# Nanobody designs against bacterial dihydrodiol dehydrogenase

Target, bacterial dihydrodiol dehydrogenase: MSDANDGIVRVGESFGIGNEFTGVRVRKVWTRQGERLELSVPRRGYRILLDAMQLEIVAAQEPEKFSELFARKLGSEDE

Starting nanobody (VHH), numbered sequentially along the chain: EVQLVESGGGLVQAGGSLRLSCVASGITLSNKYLAWYRQPPGNERDWVATIDLAEIDYADSVKGRFTVSRDNAKNTLYLQMNSLEPEDTATYYCWDFNNKIWGQGTLVTVSS

A model of the two together, with the target as the first chain:
Amino acid sequence: MSDANDGIVRVGESFGIGNEFTGVRVRKVWTRQGERLELSVPRRGYRILLDAMQLEIVAAQEPEKFSELFARKLGSEDE
Amino acid sequence: EVQLVESGGGLVQAGGSLRLSCVASGITLSNKYLAWYRQPPGNERDWVATIDLAEIDYADSVKGRFTVSRDNAKNTLYLQMNSLEPEDTATYYCWDFNNKIWGQGTLVTVSS
């Protein structure tokens, strides 16, 4: 197992998006390999860094795709 | 190998203090996105605090009583717990968001 290192050298100010079920912390981060958007959900232990190409993919999705992903995650949350 | 090992738990009277340690091996903790969680008996694991490069954040239930710190030279994450209450009774875990690894936990019991 290798030691994962994001290469983060600077972080921007964070902000939250939330509802009665969840909350997501959002901030821009700068890594040695470029800019990323950091999404984290401390309550669930989730964190991801997305680059511009990945964000473009996200922006191209229809909202129904995220509803489908949410339904699948509920069915496999125990895993 | 790669692991996180928590220690410092034990039995303490309400109003007392404990300092928990999370020692990493096989990975470094500097500049990592790290957290403390706790699991009360018979309940789900709850978030306690996070620390990263720029920010330290706490759950409302522990603000003002708990303090997170990191000693890079010792590759150790700390949780200083003051003014302990029976509701703080739980197994405490450290978590590394970068490596997605949990520690094994250390039990804290707060008696009235």

All structures and binding outcomes here are computed predictions, and none comes from an experiment.

## Design 1: T50Y

With T50Y in CDR2, the nanobody is neither a better nor a poorer predicted binder than the starting sequence. Threonine only grazes target P42, whereas tyrosine packs against it and also packs against and hydrogen-bonds to target R25. Binder Y33 loses its own packing on R25, so the gain may be offset. The starting sequence remains the parent.

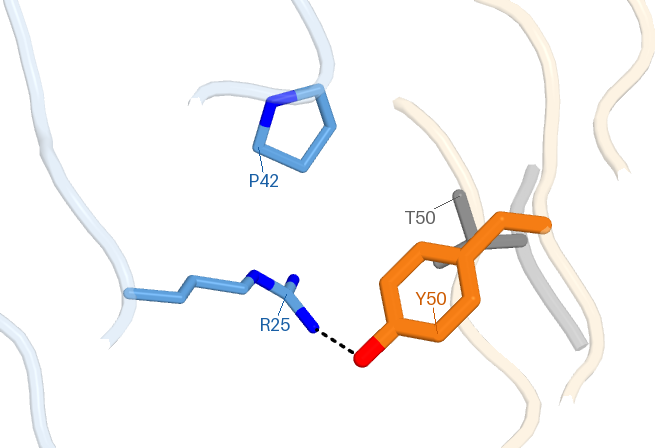
T50Y near target R25 and P42, with the old side chain in gray, the new one in orange and target residues in blue. Each close-up shows one of several predicted models, with close polar atoms joined by dashes; the text counts only contacts that most of the models share.

## Design 2: D52Y

D52Y, also in CDR2, gives a poorer predicted binder than the parent sequence. The aspartate forms salt bridges with target R25 and R27, although it sits close to the like-charged target E38. The variant has no reliable docked structure, which suggests that tyrosine alone does not make up for the lost charge pairs. The mutation is dropped.

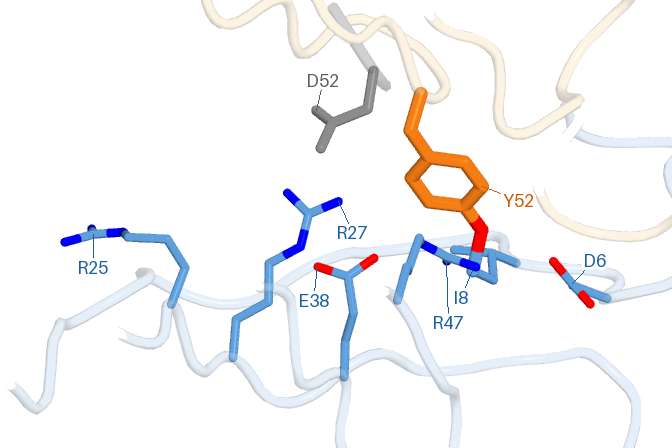
D52Y with target R25, R27 and E38.

## Design 3: K32L

The CDR1 mutation K32L makes a poorer predicted binder and is not kept. Lysine forms a salt bridge with D3, near the target's N terminus, and leucine has no charge to offer. The complex becomes uncertain, so this parent may depend on that bridge to hold CDR1 in place.

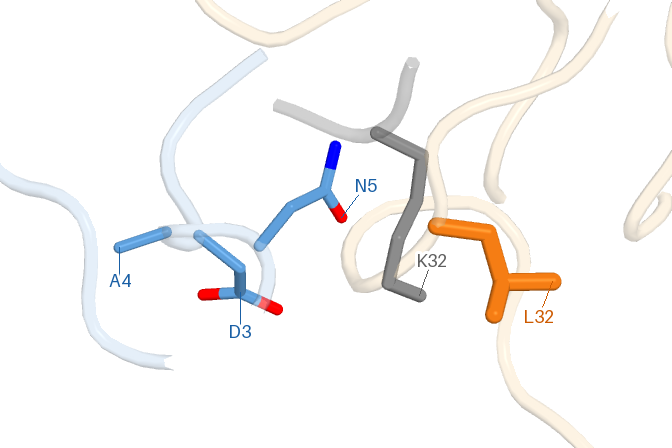
K32L beside target D3, A4 and N5.

## Design 4: L53W

L53W in CDR2 yields a poorer predicted binder, leaving the parent sequence unchanged. Leucine makes a hydrophobic contact with I8 in a target loop. Tryptophan is larger and more rigid, and may not fit as CDR2 currently sits, though the model is too uncertain to show a clash.

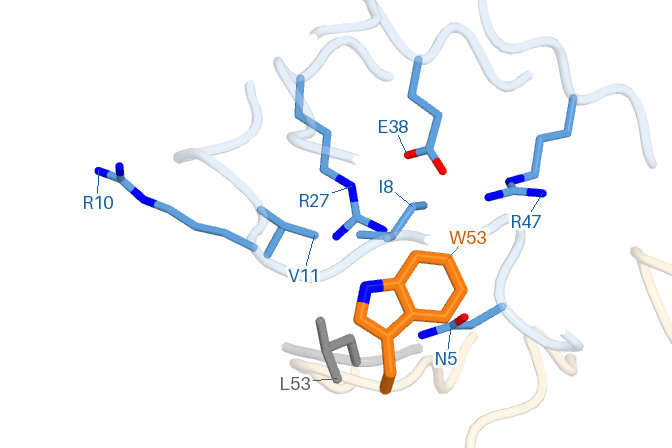
L53W with target I8, R10 and V11.

## Design 5: K32H/F97A

Together, K32H in CDR1 and F97A in CDR3 produce a poorer predicted binder. Histidine is shorter than lysine and mostly neutral, making it an unlikely salt-bridge partner for target D3. Alanine removes the ring that lies against target G45, Y46 and R47. No dependable binding mode emerges, and either loss could be responsible. Both mutations are discarded.

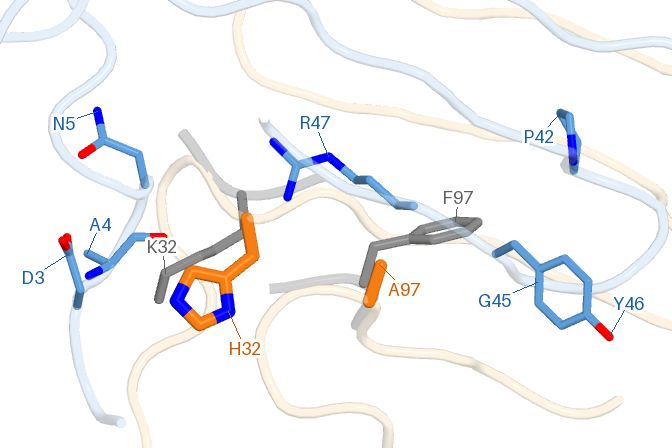
K32H/F97A with target D3, G45, Y46 and R47.

## Design 6: L53S

The L53S design is a poorer predicted binder than the parent sequence and is set aside. Small, polar serine offers little of the greasy surface that leucine presents to target I8. Its placement is unresolved, but with L53W the result suggests that this parent prefers a medium-sized hydrophobic residue here.

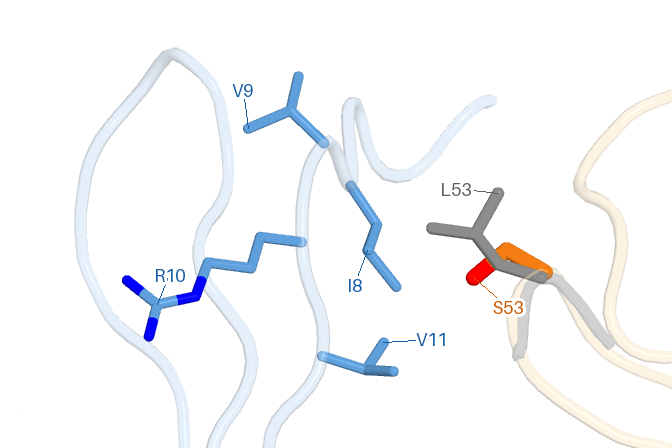
L53S laid onto the parent's pose, near target I8, V9, R10 and V11.

## Design 7: G26V/Y33R

Combining G26V and Y33R in CDR1 gives a poorer predicted binder. Binder G26 only brushes target D3, while Y33 hydrogen-bonds to target R25 and S40 and packs against both, as well as E38 and R47. Arginine would bring positive charge between target arginines, and valine could restrict the loop's backbone. With no credible complex and two changes at once, the cause stays open. Neither is kept.

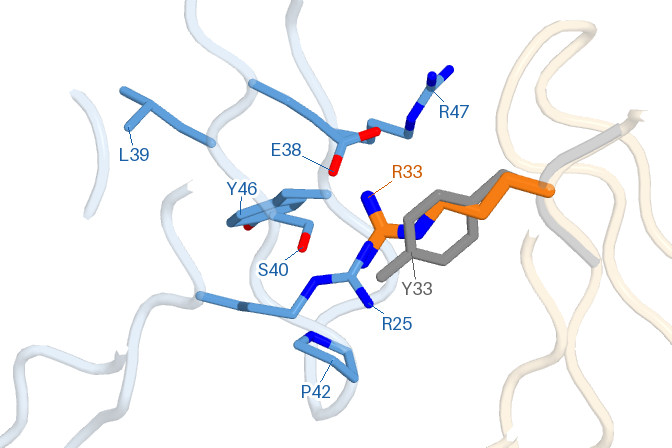
Y33R laid onto the parent's pose, with target R25, E38, S40 and R47.

## Design 8: Y33W

Y33W on its own is also a poorer predicted binder, and the parent sequence stands. Tryptophan keeps an aromatic face, but it is wider and lacks the hydroxyl available for hydrogen bonds to target R25 and S40. The variant cannot be placed with confidence, suggesting that aromatic character alone is insufficient here.

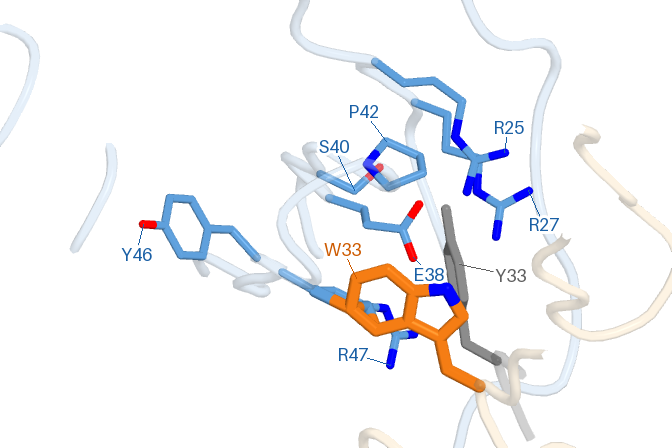
Y33W among target R25, E38, S40 and R47.

## Design 9: T28I/Y33K

A poorer predicted binder results from T28I/Y33K in CDR1, so neither mutation goes forward. Binder T28 hydrogen-bonds to target D3 through its backbone, which isoleucine could in principle still do. Lysine removes the Y33 ring and puts positive charge near target R25 and R47. That seems the likelier problem, but the docking is unreliable and the mutations are not separated.

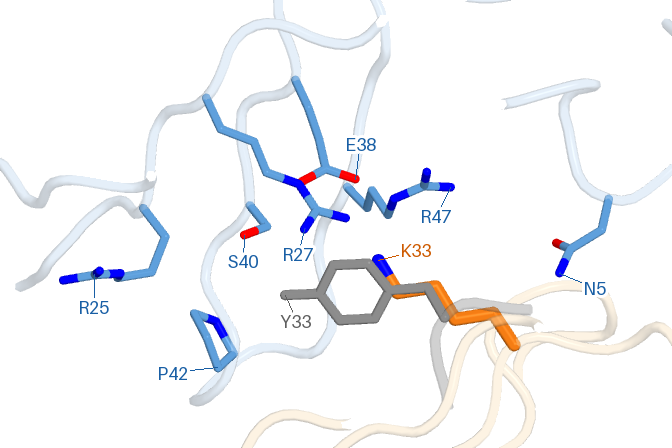
Y33K with target R25, E38, S40 and R47.

## Design 10: T50Y/D52Y

Pairing T50Y with D52Y gives a better predicted binder, which becomes the parent sequence. Binder Y50 packs on target P42. Y52 gives up the aspartate's salt bridges, packs against target R27 and E38, and hydrogen-bonds to E38, turning a likely repulsion into a favorable contact.

The surrounding interface changes too. Binder Y33 and D57 let go of target R25, while L53 gains packing on target V11, F97 reaches target P42, and W95 hydrogen-bonds to the backbone of target G45. Neither mutation helps alone, so the two rings appear to support a shifted fit together.

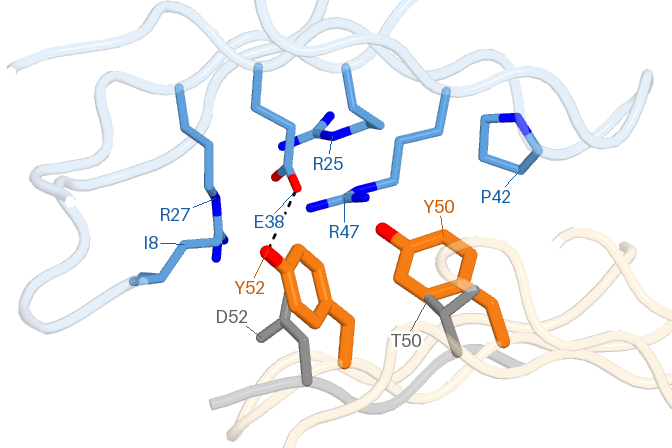
T50Y/D52Y with target R25, R27, E38 and P42.

## Design 11: Y52R

Y52R is a far poorer predicted binder than the new parent sequence and is dropped. Arginine could pair with target E38, but it would also sit beside the positive target R27, where the tyrosine ring packs. Repulsion and lost packing are plausible causes, though no trustworthy structure confirms them.

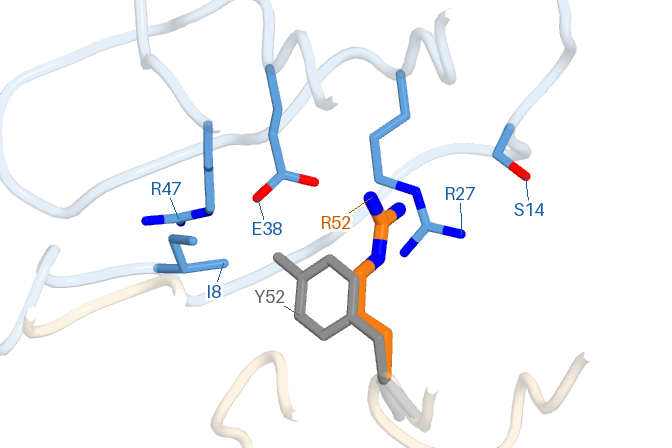
Y52R laid onto the parent's pose, near target R27, E38 and R47.

## Design 12: Y52F

Y52F likewise makes a much poorer predicted binder, so tyrosine stays. Phenylalanine preserves the ring and removes only the hydroxyl, yet the complex is no longer well defined. This points to the hydrogen bond with target E38 as an important part of what Y52 contributes alongside Y50.

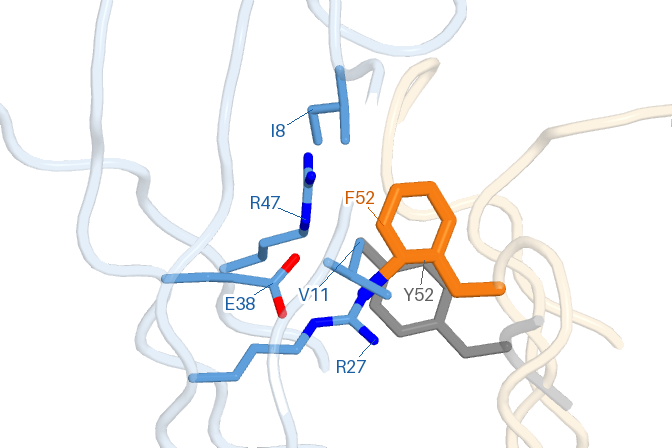
Y52F with target V11, R27 and E38.

## Design 13: Y50D/Y52F

The double mutant Y50D/Y52F is a far poorer predicted binder and is not retained. Aspartate puts a short, charged group where a ring lay against target P42, and phenylalanine again cannot hydrogen-bond to target E38. The binding mode is uncertain. Because Y52F alone causes a large drop, this design says little about Y50D.

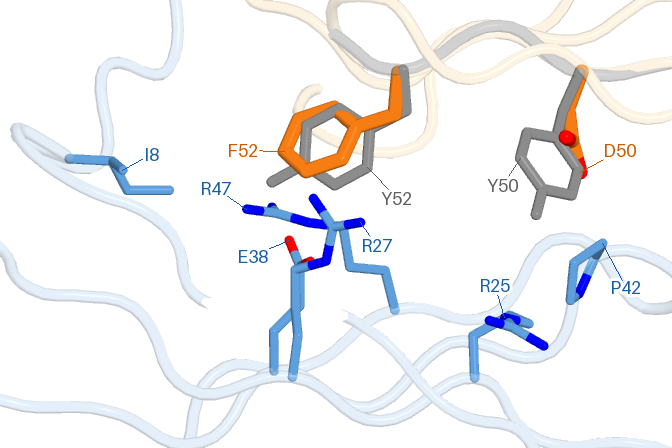
Y50D/Y52F laid onto the parent's pose, with target R27, E38 and P42.

## Design 14: N98I

With N98I in CDR3, the nanobody becomes a much poorer predicted binder. The asparagine hydrogen-bonds to D6 in a target loop. Isoleucine's side chain cannot do this and would place a nonpolar group against a carboxylate, which may explain why no convincing complex forms. N98 is retained.

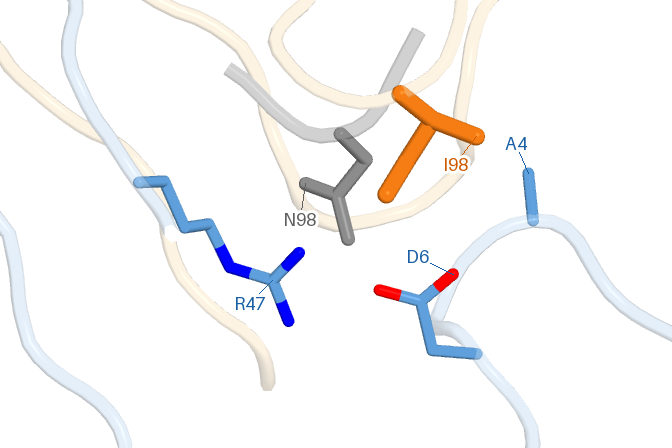
N98I near target A4, D6 and R47.

## Design 15: Y33I/Y52F

Y33I/Y52F gives a far poorer predicted binder, and the parent sequence is unchanged. In this parent, Y33 hydrogen-bonds to target S40 and packs on S40 and R47, while Y52 hydrogen-bonds to target E38. Both hydroxyls are removed, and the nanobody's position becomes unclear. Y52F could account for the result, leaving the effect of Y33I unknown.

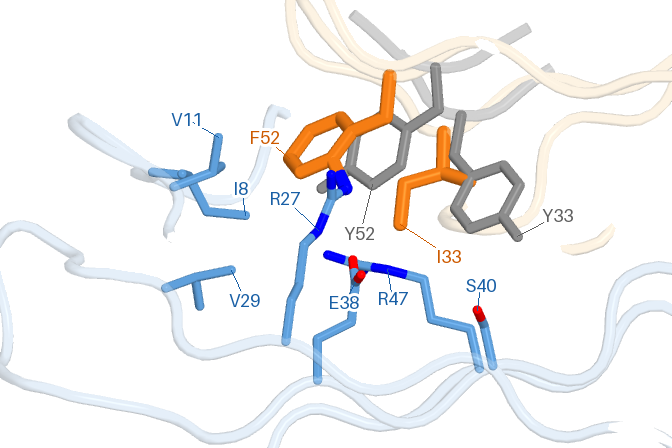
Y33I/Y52F with target R27, E38, S40 and R47.

## Design 16: L53W

Made on the parent carrying Y50 and Y52, L53W is a better predicted binder and is carried forward. Leucine packs on target V11, whereas the broader tryptophan covers both V9 and V11 on the same strand. Binder F97 loses its contact with target P42.

The same mutation was unfavorable in design 4, when L53 lay against target I8. The two tyrosines seem to have brought position 53 to a surface that accommodates a large ring.

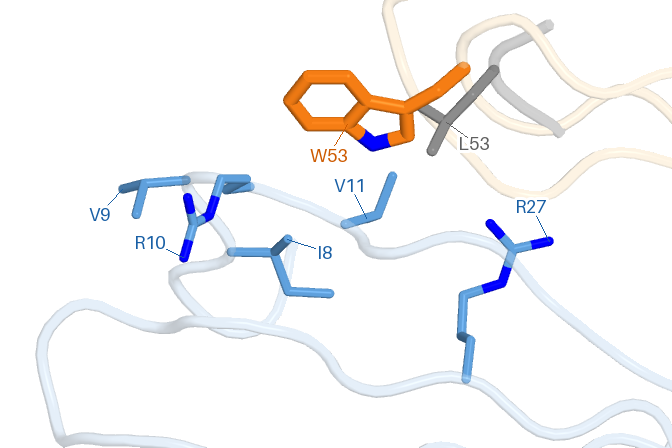
L53W with target I8, V9, R10 and V11.

## Design 17: Y50I

Y50I turns the parent sequence into a far poorer predicted binder and is discarded. Tyrosine packs on target P42, and aromatic faces generally sit well against proline rings. Isoleucine is hydrophobic but shorter and β-branched, like the original threonine. The model is too uncertain to show contacts, but reach and shape probably matter here, especially beside binder Y52.

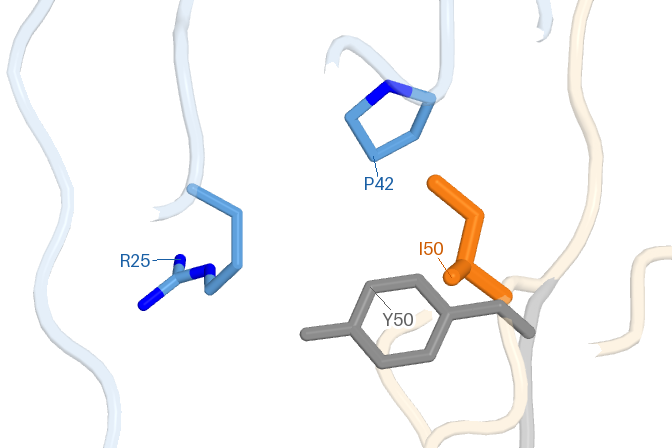
Y50I laid onto the parent's pose, near target R25 and P42.

## Design 18: K32L

On the current parent, K32L gives a better predicted binder and is kept. Lysine forms a salt bridge with target D3 and packs on N5, and leucine retains only the packing. Binder V2 also releases target M1, and binder I27 and T28 release D3, while W53 gains packing on target R10.

The reversal from design 3 suggests that the remodelled CDR2 makes the grip on the target's N terminus dispensable. Letting go may allow W53 to settle further onto its strand, although the contacts do not establish that cause.

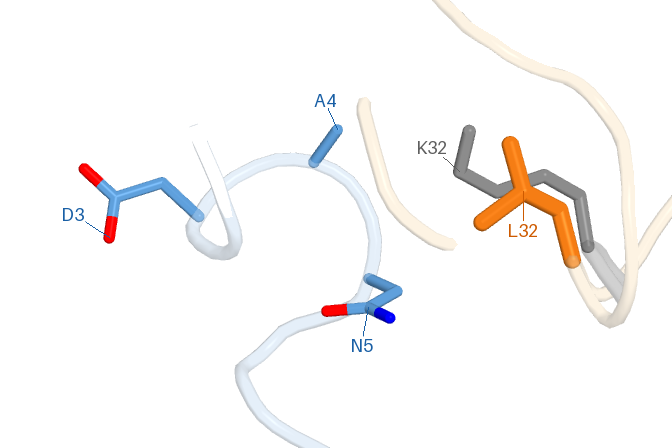
K32L with target D3, A4 and N5.

## Design 19: G26S

G26S in CDR1 leaves an essentially equivalent predicted binder, and the parent sequence is retained. Neither glycine nor serine keeps a steady contact with the target, consistent with this part of the loop now lying outside the interface.

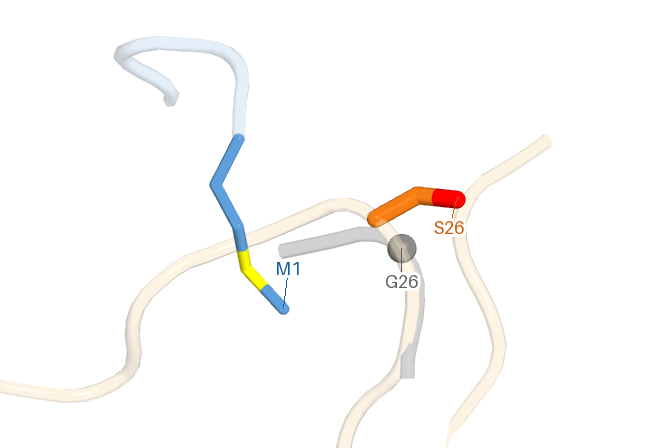
G26S with target M1.

## What the predictions favor for this target

The best design overall is design 18, carrying K32L/T50Y/D52Y/L53W. It is a far better predicted binder than the starting nanobody, with moderate confidence in its modelled interface.

Final sequence: EVQLVESGGGLVQAGGSLRLSCVASGITLSNLYLAWYRQPPGNERDWVAYIYWAEIDYADSVKGRFTVSRDNAKNTLYLQMNSLEPEDTATYYCWDFNNKIWGQGTLVTVSS

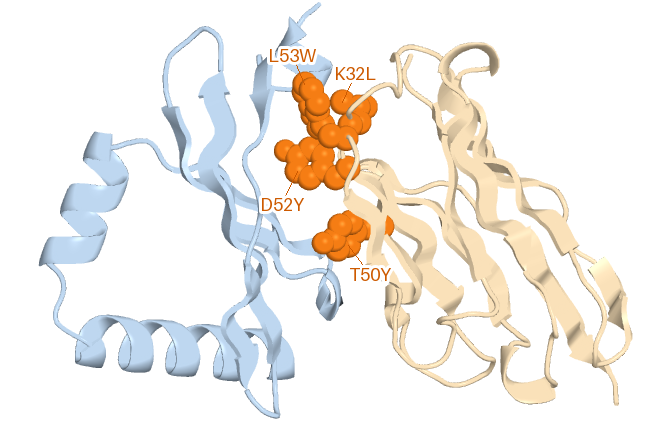
The whole final complex, with the target in pale blue, the nanobody in pale orange and the side chains that differ from the start as orange spheres.

The predictions favor an aromatic surface with well-placed hydrogen bonds. Binder positions 50 and 52 work as a pair of tyrosines, with Y50 against target P42 and Y52 packing on target V11, R27 and E38 while hydrogen-bonding to E38. Once they are present, tryptophan at 53 is favored over target V9, R10 and V11. With all three in place, leucine at 32 against target N5 is preferred to lysine and its salt bridge.

The predictions also favor keeping binder Y33, which hydrogen-bonds to target S40 and packs on E38, S40 and R47, and binder N98, a polar partner for target D6. Binder F97 covers target G45 through R47, though it is never mutated alone. Other contacts are modelled but untested: framework Y37 and W47 on target P42, W95 on target G45, N99 on target A4, and E55 with target S14 and R27.

The changes to avoid are phenylalanine or arginine at binder position 52, and isoleucine at 50 or 98. Tryptophan at 33 and serine at 53 are also disfavored, though tried only on the starting sequence. D52Y, L53W and K32L each give a poorer predicted binder when made alone on that sequence, so the predictions favor them only with their supporting mutations in place.